# A minibinder against a TIGR00156 family protein

A phenylalanine jutted from one strand of the target, a TIGR00156 family protein from Pseudomonadota, with isoleucines and lysines on nearby strands. The starting design was a 68-residue minibinder of two helices joined by a loop.

Target sequence: MLAMKSALLILAASLALTDVGVSQAQYTGPSAQPTLESIADVLKKAKDDQKVILHGYLIKQVSAEKYLFSDGQQEIQVEIDQEDFRGLQIDEKTHLKMIGEVEKDFLQSPEIEVDFLQVLPQ

Starting binder: LEELERELRQLKDDQAFWRRFVNRAVQAPDRGSPGGREWIALLAQDLREVTAELERVDAELAEARKRA

Structure prediction before any mutation:
């Protein structure tokens, strides 16, 4: 039968330290980071998780959920889950507004994880 | 007439998604930071724009139904 209360209190403090590896990106708090509005800025200076709003076209599909997105000047690979198309008919000539976040992992080129597509008038 | 009805349904769906993004942004941990406030402002503007377009199409549909 557990008799000593004081031993349990000491162990609780040490457990909190073992789970610290979760909060790496918190430093970039930079909220000082502006929303990026061009592919050129994403390629040049984007940081991981930075928010983007872009206008352009999905000019081709490169794999099951990855596409090449162009603003007429530059191209960038984007990842779009099937449900985010929302049943819309989108082809390479469909003008889109896109919001998402930059995905920039170690040893990878910047990509965009798409949150939402809106079809714009031609 | 049918084209206007389709456009209205799409705009309502777009508006629902923009509302969700605004709601998420105003509840985010960084909502009070300069970057969080800028993000909220950009999303809120897009919500206002889609809402205005929805109202325009709704009015146009009402006029088209009078002529039918």
């Amino acid at each position: 039968m557990l008799a000593m209360k004081s031993a349990l209190l000491i162990l609780a403090a040490s457990l909190a330290l073992t789970d610290v590896g979760v909060s790496q990106a918190q430093y970039t708090g930079p909220s000082a980071q502006p929303t990026l509005e061009s592919i050129a800025d994403v390629l040049k200076k984007a940081k991981d998780d930075q928010k983007v709003i872009l206008h352009g076209y999905l000019i081709k599909q490169v794999s099951a959920e990855k596409y090449l997105f162009s603003d007429g000047q530059q191209e960038i690979q984007v990842e779009i889950d099937q449900e985010d198309f929302r049943g819309l008919q989108i082809d390479e000539k469909t003008h889109l507004k896109m919001i998402g976040e930059v995905e920039k992992d170690f040893l990878q080129s910047p990509e965009i994880e798409v949150d939402f597509l809106q079809v714009l008038p031609q | 007439l049918e084209e206007l009805e389709r456009e209205l349904r799409q705009l309502k769906d777009d508006q629902a998604f923009w509302r969700r993004f605004v709601n998420r942004a105003v509840q985010a941990p960084d909502r009070g930071s300069p970057g969080g406030r800028e993000w909220i402002a950009l999303l809120a503007q897009d919500l206002r724009e889609v809402t205005a377009e929805l109202e325009r199409v709704d009015a146009e549909l009402a006029e088209a139904r009078k002529r039918a």

All structures and outcomes here came from comparing computed predictions, and none was measured. Each step edited the parent sequence, meaning the best binder up to that point. Residues belong to the binder unless marked as the target's.

## The two helices

Step 1 made p.Glu7Arg in the first helix. The starting design had no reliable placement on the target, so Glu7 had no assignable partner. The predicted effect was neutral for binding. Reversing the charge left the placement just as uncertain, and the edit was dropped.

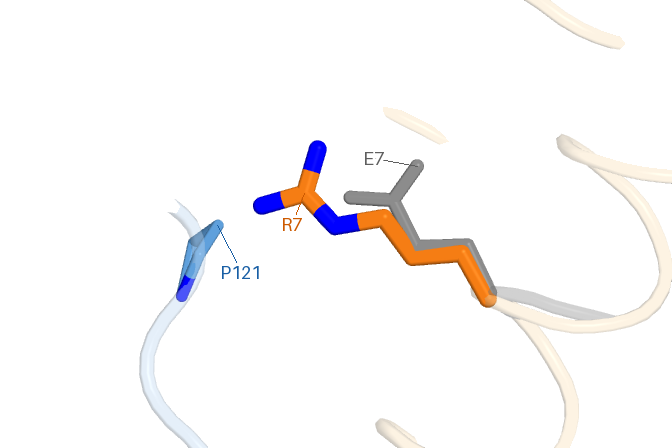
The edit p.Glu7Arg near target Pro121, with the old binder laid onto the new pose, the old side chain gray, the new one orange and target residues blue. Here and below, any dashes link polar atoms that lie close in one sampled model; the text goes by what most predictions agree on, which may be fewer bonds.

Step 2 tried p.Phe17Trp + p.Glu38Asn + p.Asp46Thr, again with no dependable earlier contacts. Against the parent sequence, the trio was predicted to make a far better binder, and it was carried forward. Trp17 lay against target Phe116, Asn38 hydrogen-bonded to the backbone of target Thr35, and Thr46 both touched and hydrogen-bonded to target Lys97. A broader aromatic ring and neutral polar groups plausibly helped seat both helices, although no single edit could be credited.

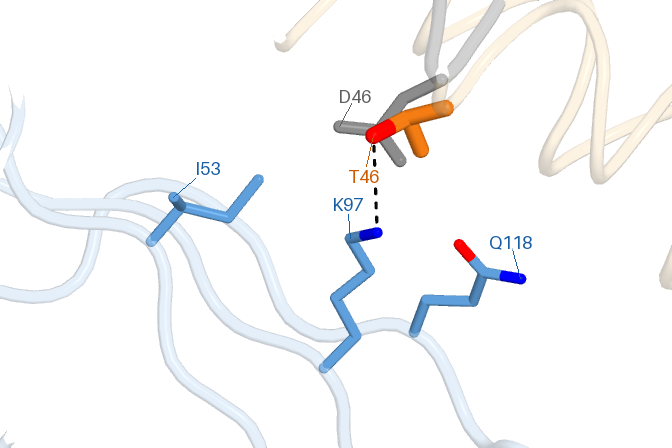
The edit p.Asp46Thr with target Ile53, Lys97 and Gln118.

Step 3, p.Trp17Glu + p.Leu42Asn, replaced the ring on target Phe116 and a leucine resting on target Thr35 and Glu37. With these edits, the binder likely ranked far below the parent sequence. It no longer had a credible pose. Both edits exchanged hydrophobic surface for polar groups that are costly to remove from water, so either could have been responsible.

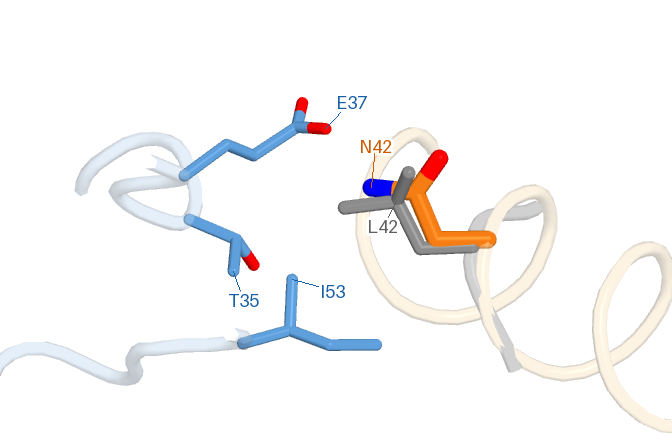
The edit p.Leu42Asn, laid onto the earlier design's pose, with target Thr35, Glu37 and Ile53.

Step 4 combined p.Glu7Arg + p.Trp39Leu. Glu7 had no consistent partner, while Trp39 leaned on target Thr35, Lys51 and Ile99. In silico, the pair raised affinity, and both edits were kept. Arg7 only grazed target Pro121, and Leu39 retained target Thr35 and Lys51. The smaller residue at 39 may have let the second helix settle more comfortably, though this step did not separate the edits.

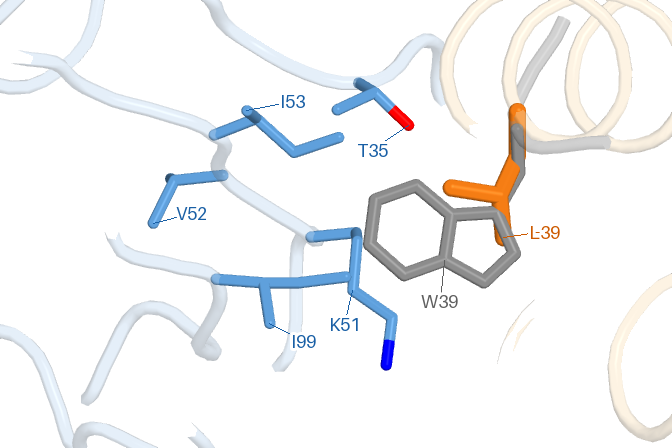
The edit p.Trp39Leu with target Thr35, Lys51, Ile53 and Ile99.

## Around target Lys97 and the binder's loop

Step 5 made p.Thr46Ser, where threonine had pressed against target Lys97 and hydrogen-bonded to it. The edit was likely an improvement, and it entered the parent sequence. Ser46 kept the hydrogen bond without the packing. Serine is threonine minus a methyl group, which suggested that the hydroxyl did the useful work and the extra bulk got in the way.

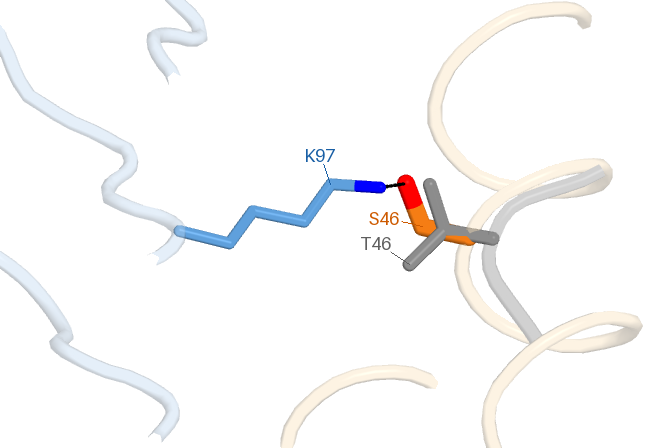
The edit p.Thr46Ser beside target Lys97.

Step 6, p.Asp30Phe + p.Ser46His, altered that serine and a loop aspartate lying on target Pro30. With the binder so modified, its predicted affinity fell steeply. It adopted a different pose, with Phe30 on target Leu15 and His46 on target Leu8. The exposed ring may have favored this hydrophobic stretch, or histidine may have fitted poorly at the original site.

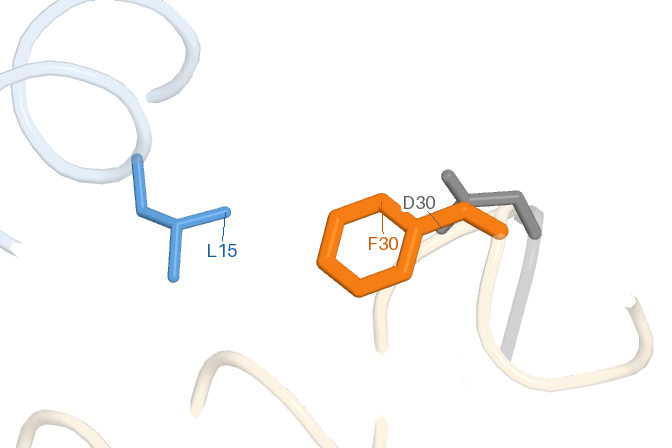
The edit p.Asp30Phe near target Leu15, with the old binder laid onto the new pose.

## The target's loops

Step 7 tested p.Leu42Lys + p.Glu53Arg. Leu42 had covered target Thr35 and Glu37, and Glu53 had just reached target Pro121. The computed effect was strongly unfavorable for binding. In a shifted pose, Lys42 formed a salt bridge with target Glu37 but left target Thr35, while Arg53 settled on target Pro121. The new charge pair apparently could not make up for what the edits disturbed, perhaps the leucine's fit.

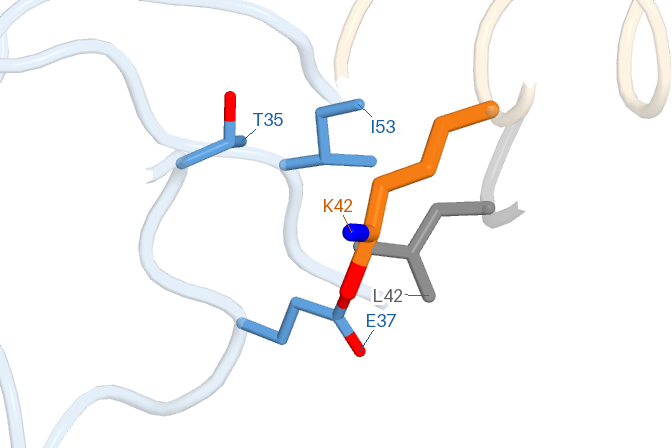
The edit p.Leu42Lys with target Thr35, Glu37 and Ile53.

Step 8 made p.Asp13Trp, replacing a salt-bridge partner of target Arg86. Compared with the parent sequence, the result was predicted to be a much poorer binder. Trp13 still lay against the arginine but could not offer it a negative charge. Aromatic rings often stack well on arginine, yet here the charge pairing seemed to matter more.

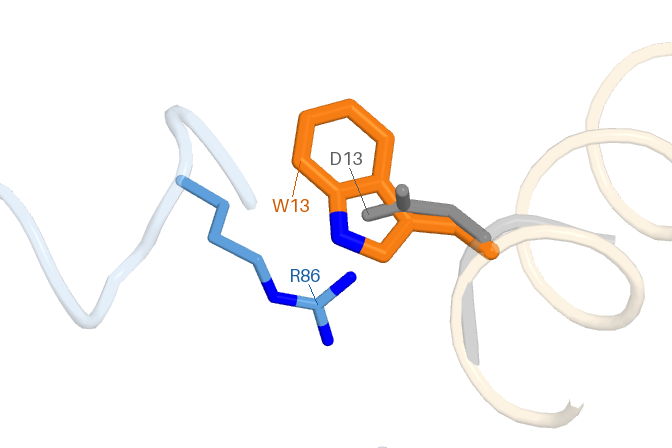
The edit p.Asp13Trp beside target Arg86.

Step 9 brought p.Gln10Glu + p.Leu42Tyr. Gln10 had touched target Leu88, and Leu42 target Thr35 and Glu37. This binder likely ranked well below the parent sequence. Glu10 stayed on target Leu88, Tyr42 met target Glu37 and Ile53, and Asn38 lost its hydrogen bond to target Thr35. The larger ring may have pried the helix from that threonine, although the new charge at 10 could also have contributed.

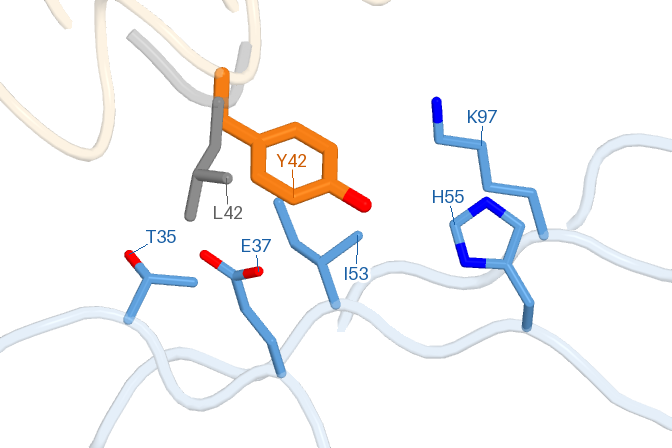
The edit p.Leu42Tyr with target Thr35, Glu37, Ile53, His55 and Lys97.

## The edges of the interface

Step 10, p.Gln10Trp + p.Leu39Trp + p.Val50Leu, enlarged three side chains. Gln10 had contacted target Leu88, Leu39 by now only target Lys51, and Val50 had brushed target Gln118. In silico, the combination lowered affinity. Trp39 reached target Thr35, Lys51, Ile53 and Ile99, and the other two kept their partners, but the pose moved and Asp14 lost contact with target Gln118. Added bulk probably gained local contact at the expense of overall fit.

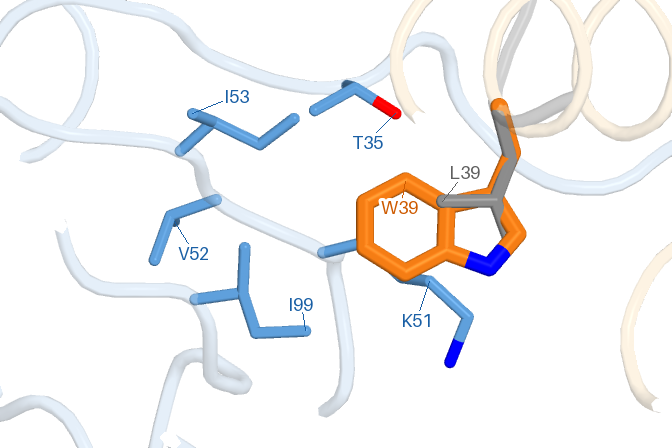
The edit p.Leu39Trp with target Thr35, Lys51, Ile53 and Ile99, the old binder laid onto the new pose.

Step 11 made p.Arg7Asp, at the arginine that skimmed target Pro121. It was likely a wash, so Arg7 stayed. Asp7 found no lasting partner, and the pose shifted. Tolerance of either charge suggested that position 7 mattered little, and pointed to Leu39 as the likelier source of the gain in step 4.

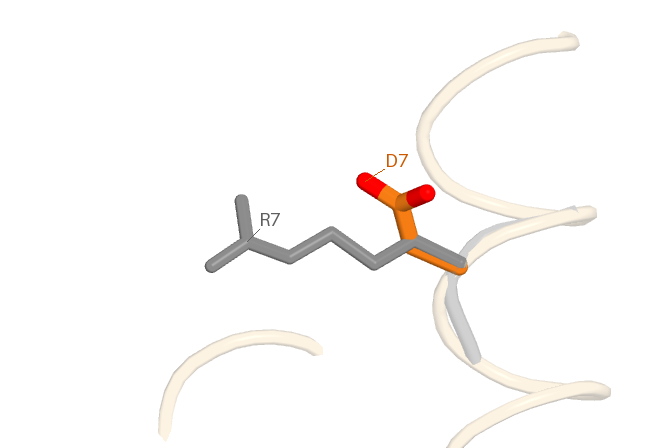
The edit p.Arg7Asp, with the old binder laid onto the new pose and no target residue near enough to draw.

Step 12 tried p.Leu39Tyr at the leucine beside target Lys51. With this modification, modelled affinity held steady, and the leucine was retained. Tyr39 touched target Thr35 as well as Lys51. The position seemed to have room for a single ring without profiting from it, whereas the larger tryptophan had twice been in the poorer design of a pair.

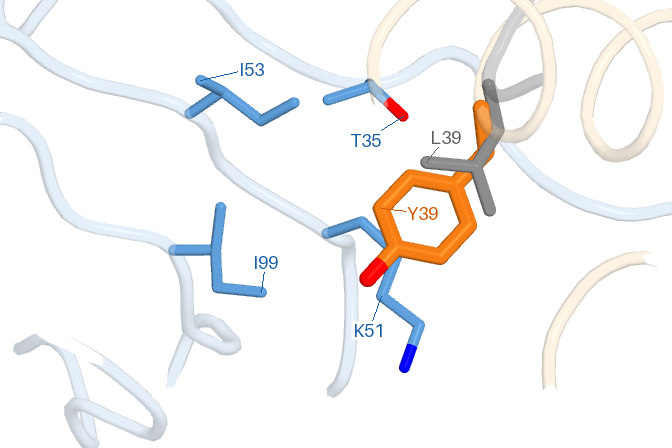
The edit p.Leu39Tyr with target Thr35, Lys51, Ile53 and Ile99.

## The turn into the second helix

Step 13, p.Asn38Ala, removed the amide that hydrogen-bonded to the backbone of target Thr35. The predicted effect was unfavorable for binding. Ala38 made no persistent contact, and the binder shifted. A methyl side chain cannot hydrogen-bond, so the asparagine had probably helped hold this end of the helix in register.

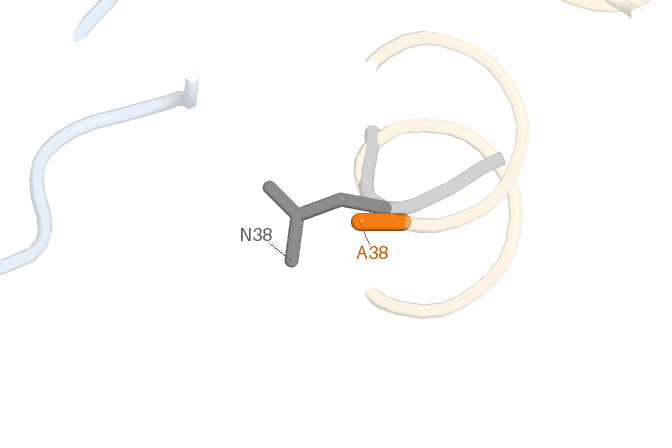
The edit p.Asn38Ala, with the old binder laid onto the new pose and no target residue within drawing range.

Step 14 made p.Asp30Arg, at the loop's contact with target Pro30. Against the parent sequence, it was predicted to leave a far poorer binder. No trustworthy pose remained. The lost contact alone did not explain so large an effect. Aspartate often stabilizes turns by bonding to nearby backbone, and it may have done so here.

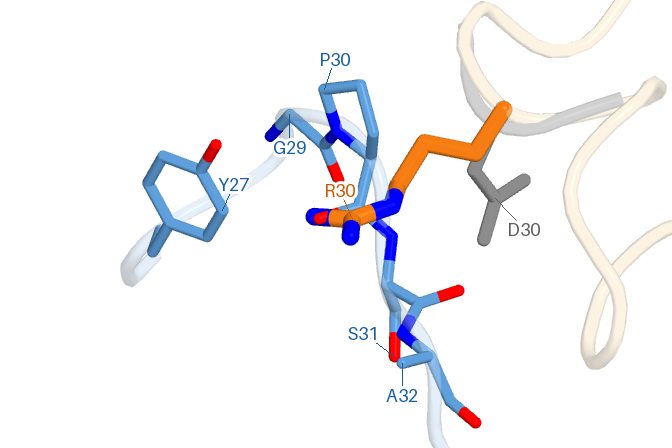
The edit p.Asp30Arg, laid onto the earlier design's pose, with target Tyr27, Pro30, Ser31 and Ala32.

Step 15 paired p.Gly36Leu + p.Ser46Thr. Gly36 had no regular target contact, and Ser46 had hydrogen-bonded to target Lys97. With both edits, the binder likely ranked far beneath the parent sequence. It docked differently, with Thr46 on target Leu9 and Leu36 still without a partner. Threonine had been compatible with the original site earlier, so losing glycine's backbone freedom near the loop may have added to its cost.

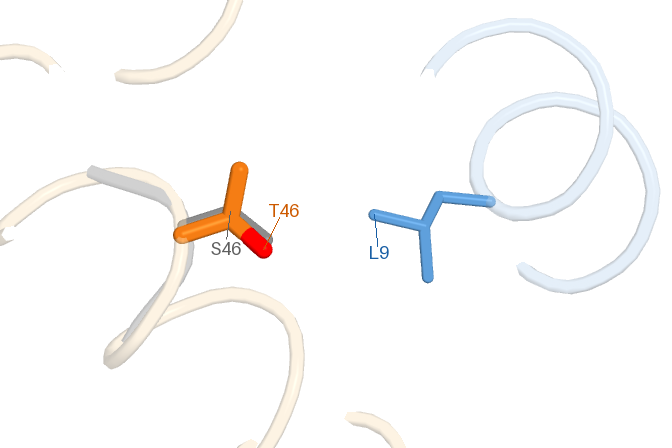
The edit p.Ser46Thr near target Leu9, with the old binder laid onto the new pose.

## The face of the target's strands

Step 16 made p.Phe21Leu, where the ring had spanned target Ile99 and Phe116. In silico, affinity dropped sharply. Leu21 kept the isoleucine contact but no longer reached the phenylalanine. Hydrophobicity alone appeared insufficient, and the ring's reach and flat face probably mattered too.

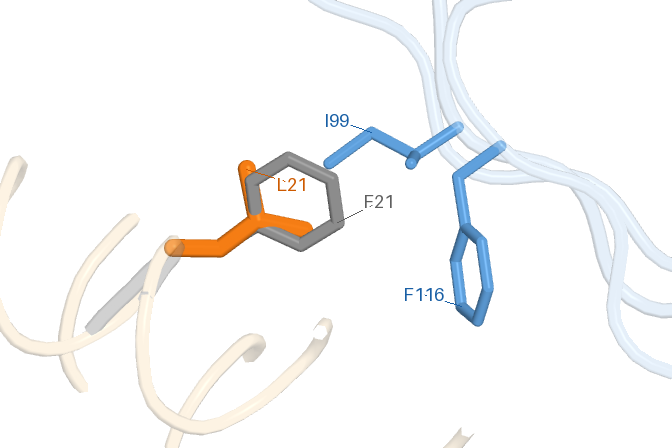
The edit p.Phe21Leu with target Ile99 and Phe116.

Step 17, p.Ser46Trp, replaced the hydroxyl bonded to target Lys97. It was likely a major setback. Trp46 lay on target Ile53 and Lys97, but the hydrogen bond was gone, as was the salt bridge from Glu49 to that lysine. The bulky ring seemed to disrupt a polar arrangement, consistent with the earlier preference for serine over threonine.

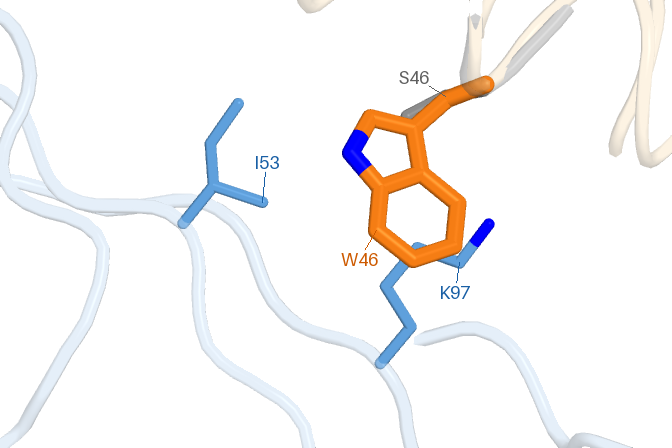
The edit p.Ser46Trp with target Ile53 and Lys97.

## The whole interface

The best design was the parent sequence established in step 5, carrying p.Glu7Arg + p.Phe17Trp + p.Glu38Asn + p.Trp39Leu + p.Asp46Ser. It was predicted to bind far better than the starting design, with a confidently modelled interface.

Final binder: LEELERRLRQLKDDQAWWRRFVNRAVQAPDRGSPGGRNLIALLAQSLREVTAELERVDAELAEARKRA

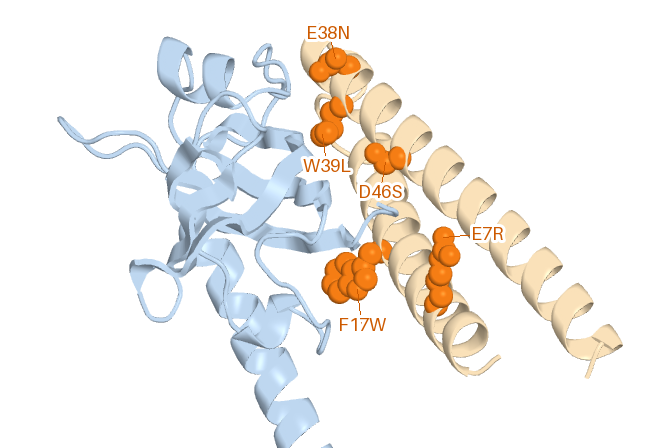
The final complex, with the target pale blue, the binder pale orange and side chains that differ from the start as orange spheres.

The predictions favored an aromatic center, with Trp17, Trp18 and Phe21 gathered on target Phe116 and the latter two also covering target Ile99. Of these, only Phe21 was tested alone. Around them, the preferred partners were polar: an acid at 13 for target Arg86, asparagine at 38 for the backbone of target Thr35, and a small hydroxyl at 46 for target Lys97. Asp14 and Glu49, never edited, added salt bridges to target Arg86 and Lys97, respectively.

The predictions also favored keeping Asp30 in the loop and, on evidence from combined edits only, Gly36 and Leu42. Leucine or tyrosine served at 39, and position 7 accepted either charge. They argued against shrinking the aromatic center, putting bulk at 46, and trading a hydrogen bond or salt bridge for a larger side chain that merely touched the target.